# Changing a minibinder against a bacterial cold-shock protein

The target is a bacterial protein of the cold-shock DNA-binding family.

Target sequence: MWFTAVNDTRQKIRRAPASNKEYTVAQGTVKWFNAEKGFGFIAVDGGQDVFVHYTAIQMEGYKTLDQNQRVEFEIVQGQKGPQADAVRPLSS

Starting minibinder: MSAEEILKRAKKVLKDEPELVTMFKQLISAARMAASENEKKIIFEAIEDRLEELEKEKGSKKFKKLAKKFRSFMLDLAEVFGFSNQ

Co-folded model of the target and the binder:
């Protein structure tokens, strides 16, 4: 079920036709976030869960996420795998 | 045994509780992000905390049986990630 539904609205690219992406903006729902430990996981719309460290959260005030919170973020590939960056509440 | 092999087994054993399969995948992903043994320990503790919360919420005999199996798989993972003195 992943990635099939999001290919249009949140891609920041002039997305090359079948080539892999270089950068991806995604939306998702926070599965859980442990503020004391400083990390959690986001269920990516149409994708697999992605790790989020509190330092990747872009919020005014304190850097925490609530279970079931809707967020917008970037998926970046690190040497240890994909993780969320630039995480912010999904605005509308 | 590799983390992928342990995950494959865990998926089969835990399939009736998809949330446990999801948590196991999350454990592996987070542990790979850890920079040190202390951070890996913290991650395992956080997953155990989540498991205890779920046991309190669900409380069924079946779920508690699966939670015990989940903990057994966590021990196997701990060896892979170096908790048992690699």
């Amino acid at each position: 079920m992943w990635f099939t539904a999001v290919n249009d609205t949140r891609q920041k690219i002039r997305r090359a036709p079948a080539s892999n992406k270089e950068y991806t903006v995604a939306q998702g729902t926070v599965k859980w976030f442990n503020a004391e430990k400083g990390f959690g996981f986001i269920a990516v719309d149409g994708g697999q869960d992605v790790f989020v460290h509190y330092t990747a959260i872009q919020m005014e005030g304190y850097k925490t996420l609530d279970q079931n919170q809707r967020v917008e973020f970037e998926i970046v590939q690190g040497q240890k795998g994909p993780q969320a960056d630039a995480v912010r509440p999904l605005s509308s | 045994m590799s983390a992928e092999e342990i995950l494959k087994r865990a998926k089969k054993v835990l399939k009736d509780e998809p949330e446990l399969v999801t948590m196991f995948k999350q454990l592996i992903s987070a542990a790979r992000m850890a920079a040190s043994e202390n951070e890996k320990k913290i991650i395992f503790e956080a997953i155990e905390d989540r498991l205890e919360e779920l046991e309190k919420e669900k409380g069924s005999k079946k779920f508690k049986k699966l939670a015990k199996k989940f903990r057994s798989f966590m021990l196997d993972l701990a060896e892979v990630f170096g908790f048992s003195n690699q």

Every structure and binding change described here was predicted by a computer model, and none was measured.

## Round 1: A30->E + I42->N

Engineered into the starting design, these changes loosened predicted binding. Both swapped a nonpolar side chain for a polar one, in the binder's helices 2 and 3 respectively. Neither the start nor the variant could be placed reliably on the target, so no contact explained the drop.

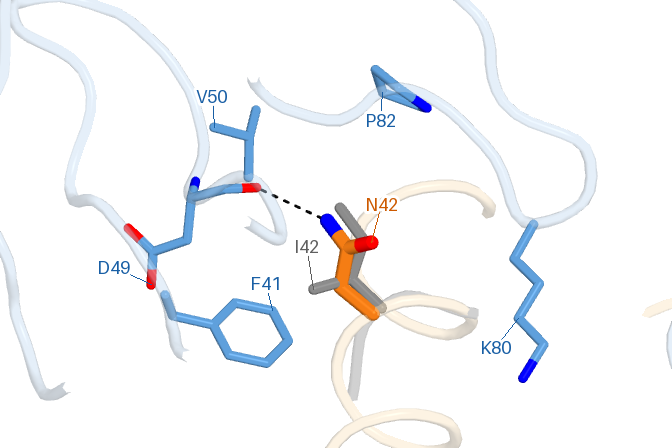
I42->N near target F41, D49 and K80, with the old binder laid onto the new pose (old side chain gray, new one orange, target residues blue). Here and below, any dashes link polar atoms that lie close in one sampled model; the text goes by what most predictions agree on, which may be fewer bonds.

## Round 2: I43->W

The modelled interaction suffered with I43->W. Tryptophan offered a much larger hydrophobic surface on helix 3, but the binder still found no definite position on the target, and the start remained the best design so far.

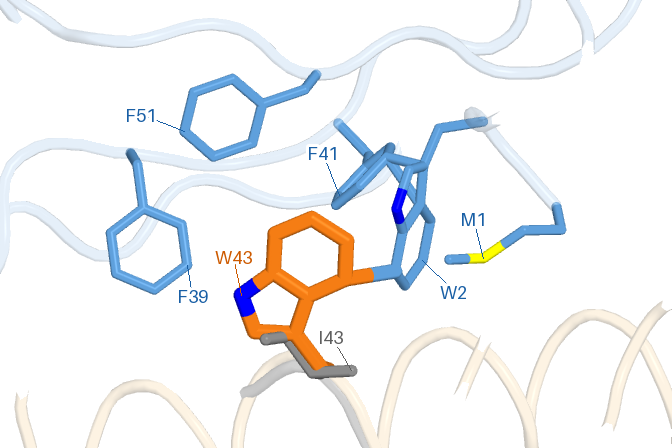
I43->W near target F39, F41 and F51, with the old binder overlaid on the new pose.

## Round 3: R50->L

The binder with R50->L was expected to bind less avidly than the start. Leucine removed a positive charge from helix 3 and left a shorter, greasy side chain. Docking stayed uncertain, leaving the cause open.

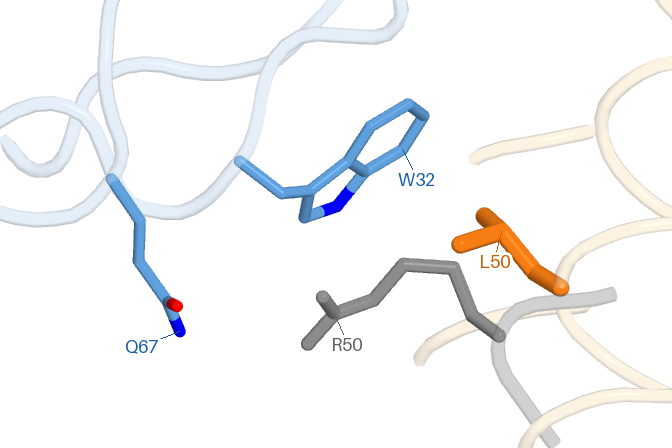
R50->L with target W32 and Q67.

## Round 4: A30->R

A30->R was flagged as probably looser than the start. Helix 2 had now carried either charge in place of this small alanine, and neither variant had settled onto the target.

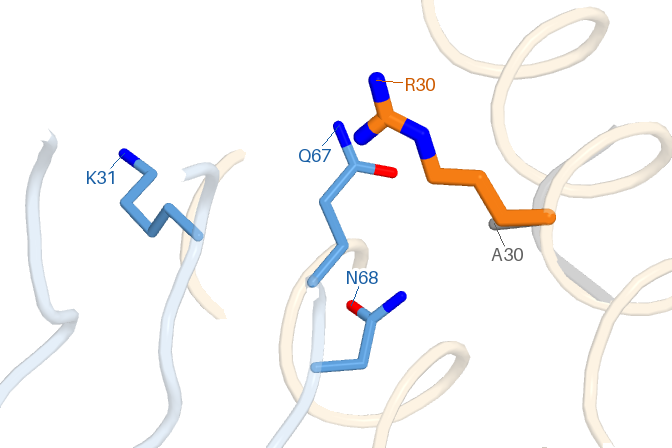
A30->R near target K31, Q67 and N68, with the old binder laid onto the new pose.

## Round 5: S29->A + A30->Y + I43->R + R50->K

Together, these changes weakened predicted binding. Helix 2 lost a hydroxyl and gained an aromatic ring, while helix 3 gained a positive charge and traded arginine for lysine. Without a trustworthy pose, the loss could not be traced to any one of them.

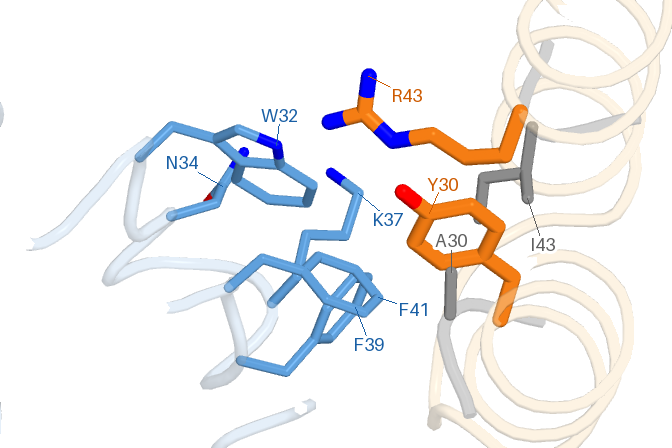
A30->Y and I43->R near target W32, K37, F39 and F41, with the old binder overlaid on the new pose.

## Round 6: Q26->F + A35->Q + I47->N + R50->S

The computed interaction was poorer for this variant than for the start. It put a phenyl ring on helix 2, an amide in the following loop and small polar residues on helix 3. Again, there were no dependable contacts to interpret.

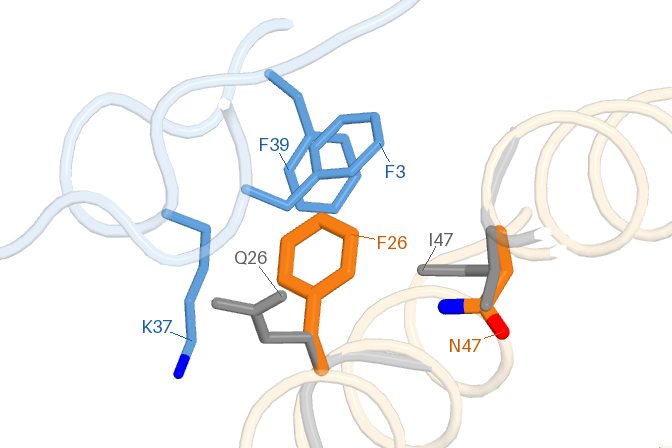
Q26->F and I47->N near target F3, K37 and F39, with the old binder laid onto the new pose.

## Round 7: E45->K

With E45->K, the binder was predicted to hold the target less well than the start. This reversed a charge on helix 3, but with the binding mode unresolved, no particular repulsion could be blamed.

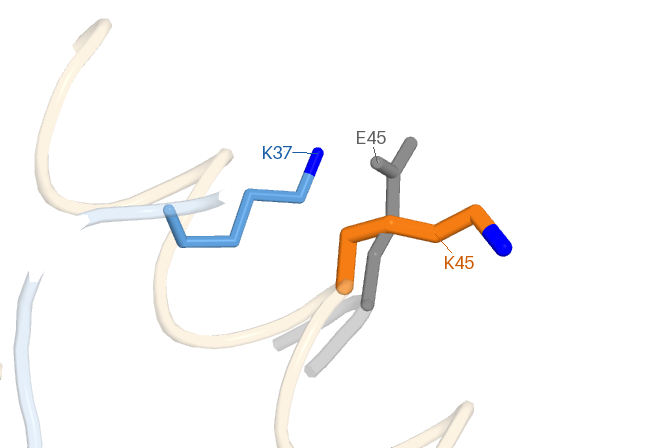
E45->K with target K37.

## Round 8: M33->L + A34->E

This pair came out as probably looser than the start. It placed a branched side chain at the end of helix 2 and an acid in the adjoining loop. The model could not settle on a complex, and the two effects could not be separated.

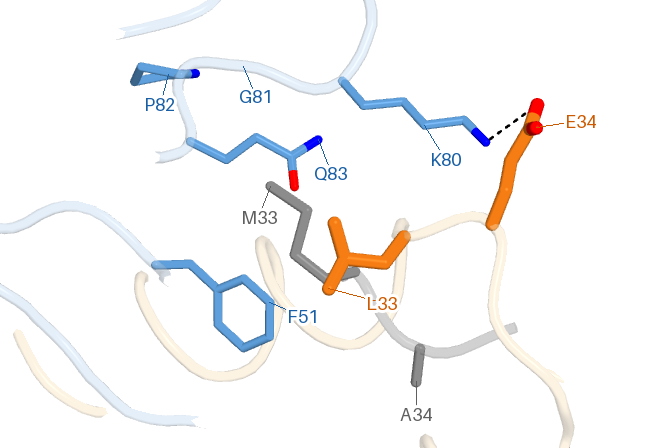
M33->L and A34->E with target F51 and K80 through Q83.

## Round 9: M33->E

Built into the start, M33->E reduced predicted binding. Replacing the flexible, hydrophobic methionine with a carboxylate left the binder's placement as doubtful as before. None of the changes up to this point was kept.

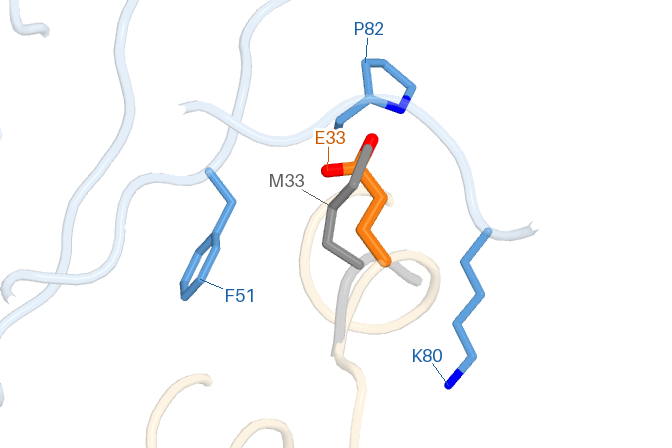
M33->E near target F51, K80 and P82, with the old binder overlaid on the new pose.

## Round 10: Q26->H

The modelled interaction benefited greatly from Q26->H, and this variant became the best design so far. Where the glutamine version had no clear binding mode, H26 on helix 2 hydrogen-bonded to target W32 and D49 and nestled against both, as well as target F41.

Histidine combines a flat ring with nitrogens that can donate or accept hydrogen bonds. That plausibly suited a site where aromatic side chains lay beside an acid, since glutamine offered the polar groups without the ring.

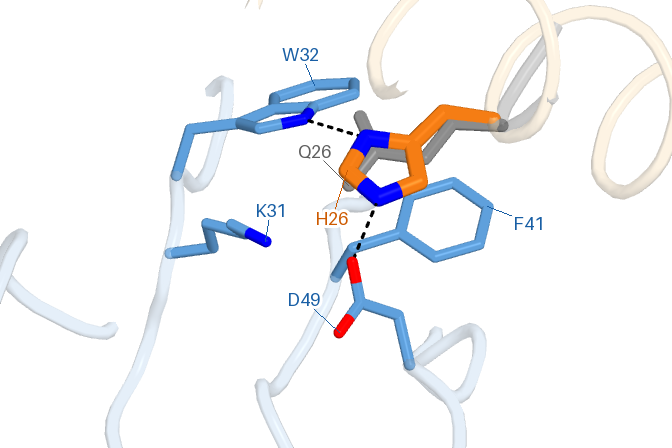
Q26->H with target K31, W32, F41 and D49, with the old binder laid onto the new pose.

## Round 11: R50->T

The binder with R50->T was expected to bind far less avidly than the best design so far. R50 on helix 3 had rested against target W32, and with threonine the defined pose disappeared.

Arginine's long chain and flat, charged tip can cover a tryptophan ring in a way that threonine cannot. That may have been the missing piece, consistent with the earlier losses for variants carrying leucine, lysine or serine here, though those lacked reliable structures.

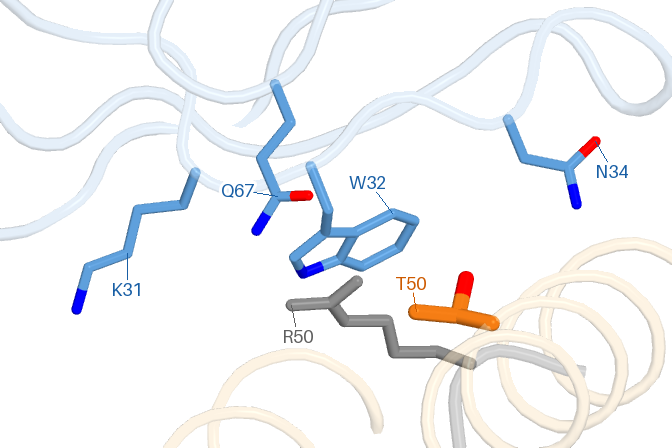
R50->T with target K31, W32, N34 and Q67.

## Round 12: A46->D

A46->D was flagged as probably much looser than the best design so far. The alanine on helix 3 had been tucked against target K37 and F39, whereas the aspartate variant no longer docked convincingly. Despite the nearby lysine, there was probably too little room or water for a carboxylate so close to the phenylalanine ring.

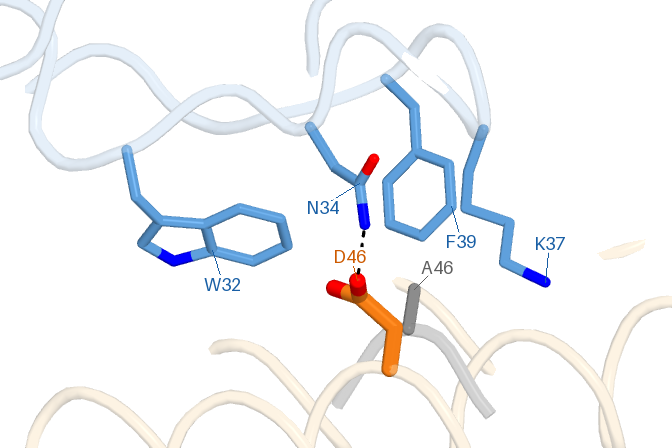
A46->D with target W32, N34, K37 and F39.

## Round 13: E45->R

Engineered into the best design so far, E45->R sharply loosened predicted binding. E45 had only grazed target K37, yet the reversal cost the binder its pose. Charge acts beyond direct contact, so repulsion from that lysine was a reasonable explanation, and it also fitted the loss with E45->K.

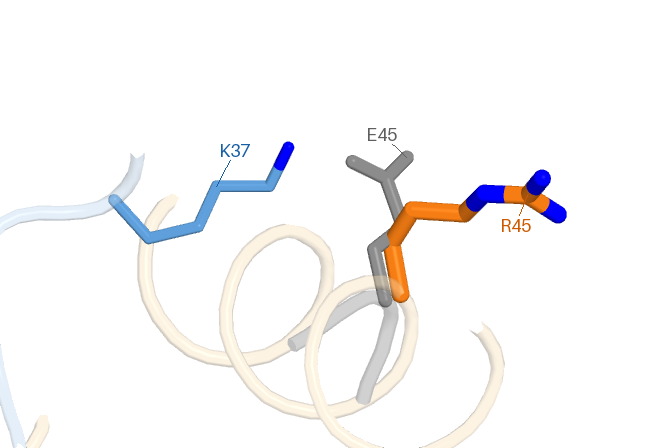
E45->R with target K37.

## Round 14: A35->E

The computed interaction improved with A35->E, which was carried forward alongside H26. In the loop between helices 2 and 3, the alanine had just brushed target R14 and K80. Glutamate reached out and formed salt bridges with them, apparently outweighing the loss of packing between binder I42 and target K12.

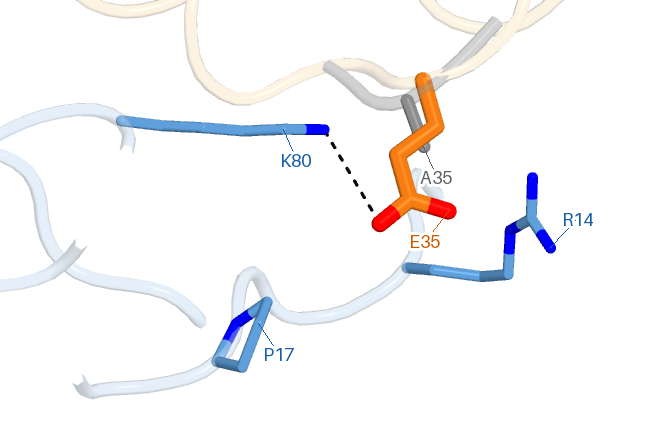
A35->E with target R14, P17 and K80.

## Round 15: M33->L + A46->G

The binder with both changes was predicted to bind more avidly than the best design so far, and replaced it. L33 kept the methionine's packing against target F51, K80 and G81 but gave up target A16. G46 made only light contact with target W32, N34, K37 and F39, where alanine had pressed against the last two.

The binder also shifted. Its E45 now lay against target K37, and its D49 hydrogen-bonded to target N34 while approaching the like-charged target E36. Binder A30 lost its contact with target F39.

Removing the methyl at position 46 may have let helix 3 reseat, which would fit the poor tolerance of aspartate there. Neither change was tried alone, however, so the gain belonged to the pair.

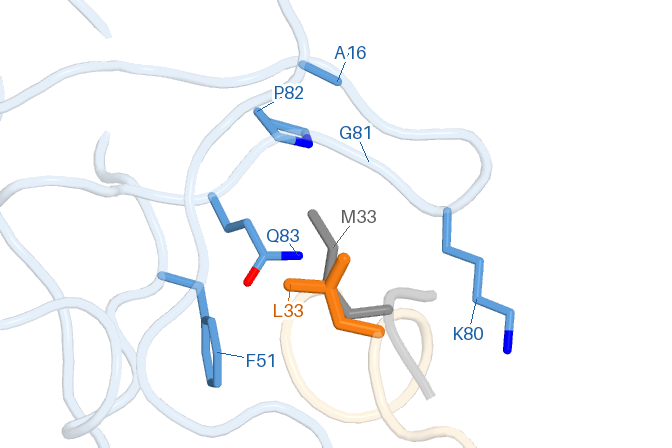
M33->L with target A16, F51, K80 and G81.

## Round 16: H26->F

H26->F was flagged as probably far looser than the best design so far. Histidine had been hydrogen-bonding to target W32 and D49 while packing against target W32 and F41, and phenylalanine left no credible pose. It kept a ring but lacked the nitrogens. Taken with the starting glutamine, this suggested that the site needed both ring shape and hydrogen bonding.

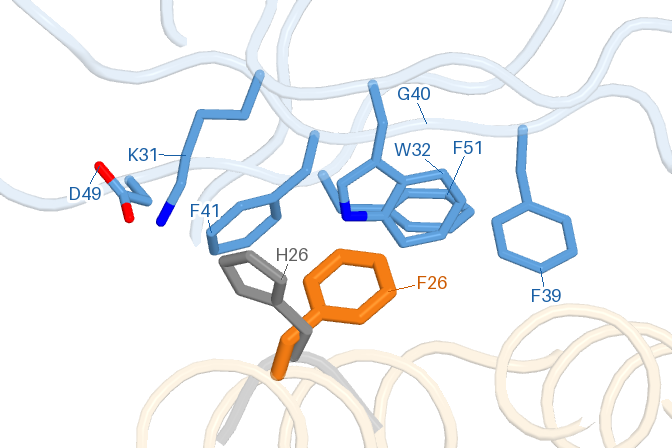
H26->F with target W32, F41, D49 and F51.

## Round 17: A34->K

Introducing A34->K weakened predicted binding severely. This loop alanine had been at the very edge of target K80, and the lysine variant could not be positioned with any certainty. Repulsion from K80 was one possibility. Bulk could also have mattered, since the round 8 variant with glutamate here had fared poorly too.

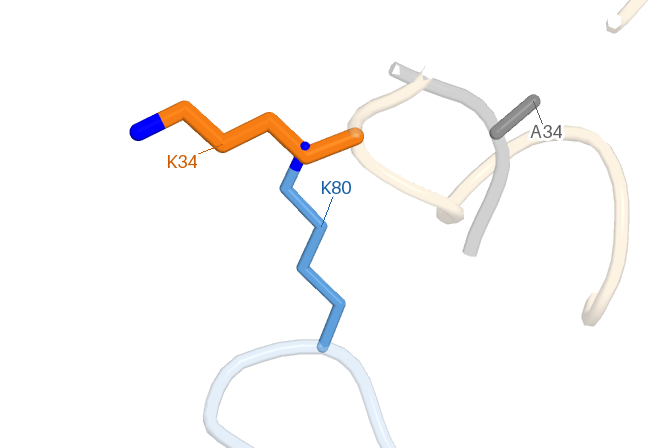
A34->K near target K80, with the variant laid onto the earlier design's pose.

## Round 18: R9->K + M23->L + K40->M + F63->A

The modelled interaction benefited from this set, and all four changes were kept. L23 on helix 2 packed against target W32, which the methionine had not consistently touched. Positions 9, 40 and 63, in helices 1, 3 and 4, had no lasting target contact before or after.

Elsewhere, binder L33 gained packing against target Q83, and binder E35 leaned on target R14 and re-formed its salt bridge with target K80. Binder D49 lost a salt bridge to target K37. The extra hydrophobic cover on W32 was an appealing explanation, but no variant isolated L23, and the other changes could have acted indirectly.

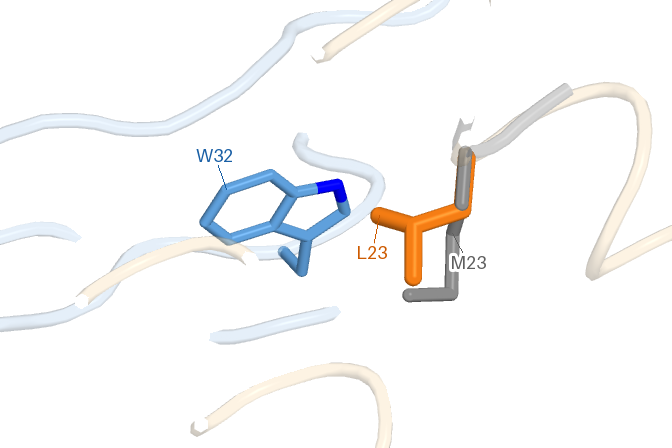
M23->L with target W32.

## The resulting design

The round 18 variant was the best overall, with a confidently modelled interface and far better predicted binding than the start. It carried R9->K + M23->L + Q26->H + M33->L + A35->E + K40->M + A46->G + F63->A.

Final sequence: MSAEEILKKAKKVLKDEPELVTLFKHLISAARLAESENEMKIIFEGIEDRLEELEKEKGSKKAKKLAKKFRSFMLDLAEVFGFSNQ

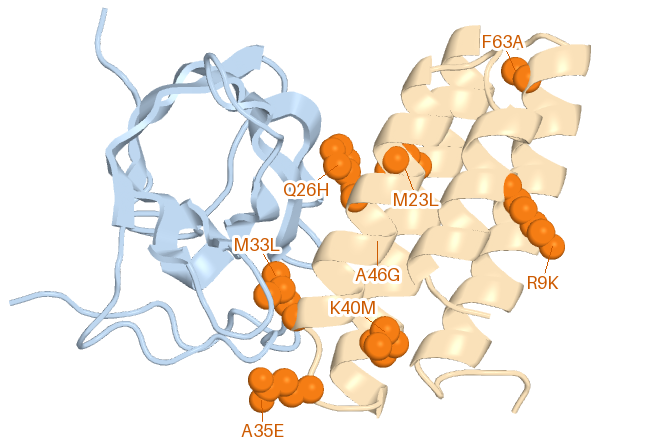
The whole final complex, with the target pale blue, the binder pale orange and side chains that differ from the start as orange spheres.

## What this target wants from a binder

The predictions favored covering the aromatic residues on the target's strands, W32, F39, F41 and F51, with binder helices 2 and 3. The clearest preference was histidine at binder position 26, packing and hydrogen-bonding at target W32 and D49. Binder L23, I47 and the long R50 surrounded W32. The small S29 and A30 lay over F41, A30 and L33 met F51, and the hydrophobic I42 and I43 covered target F39 and I13.

Around that core, the predictions favored acids facing the target's basic residues: binder E35 for R14 and K80, and binder E45 for K37. Binder N38, E39 and D49 added hydrogen bonds to target Q11, the R14 backbone and N34, respectively, though these positions were never varied.

They also favored staying small at binder positions 34 and 46. The things to avoid, by the same predictions, were a positive charge at 34 or 45, aspartate at 46, a shortened side chain at 50, and a purely hydrophobic ring at 26.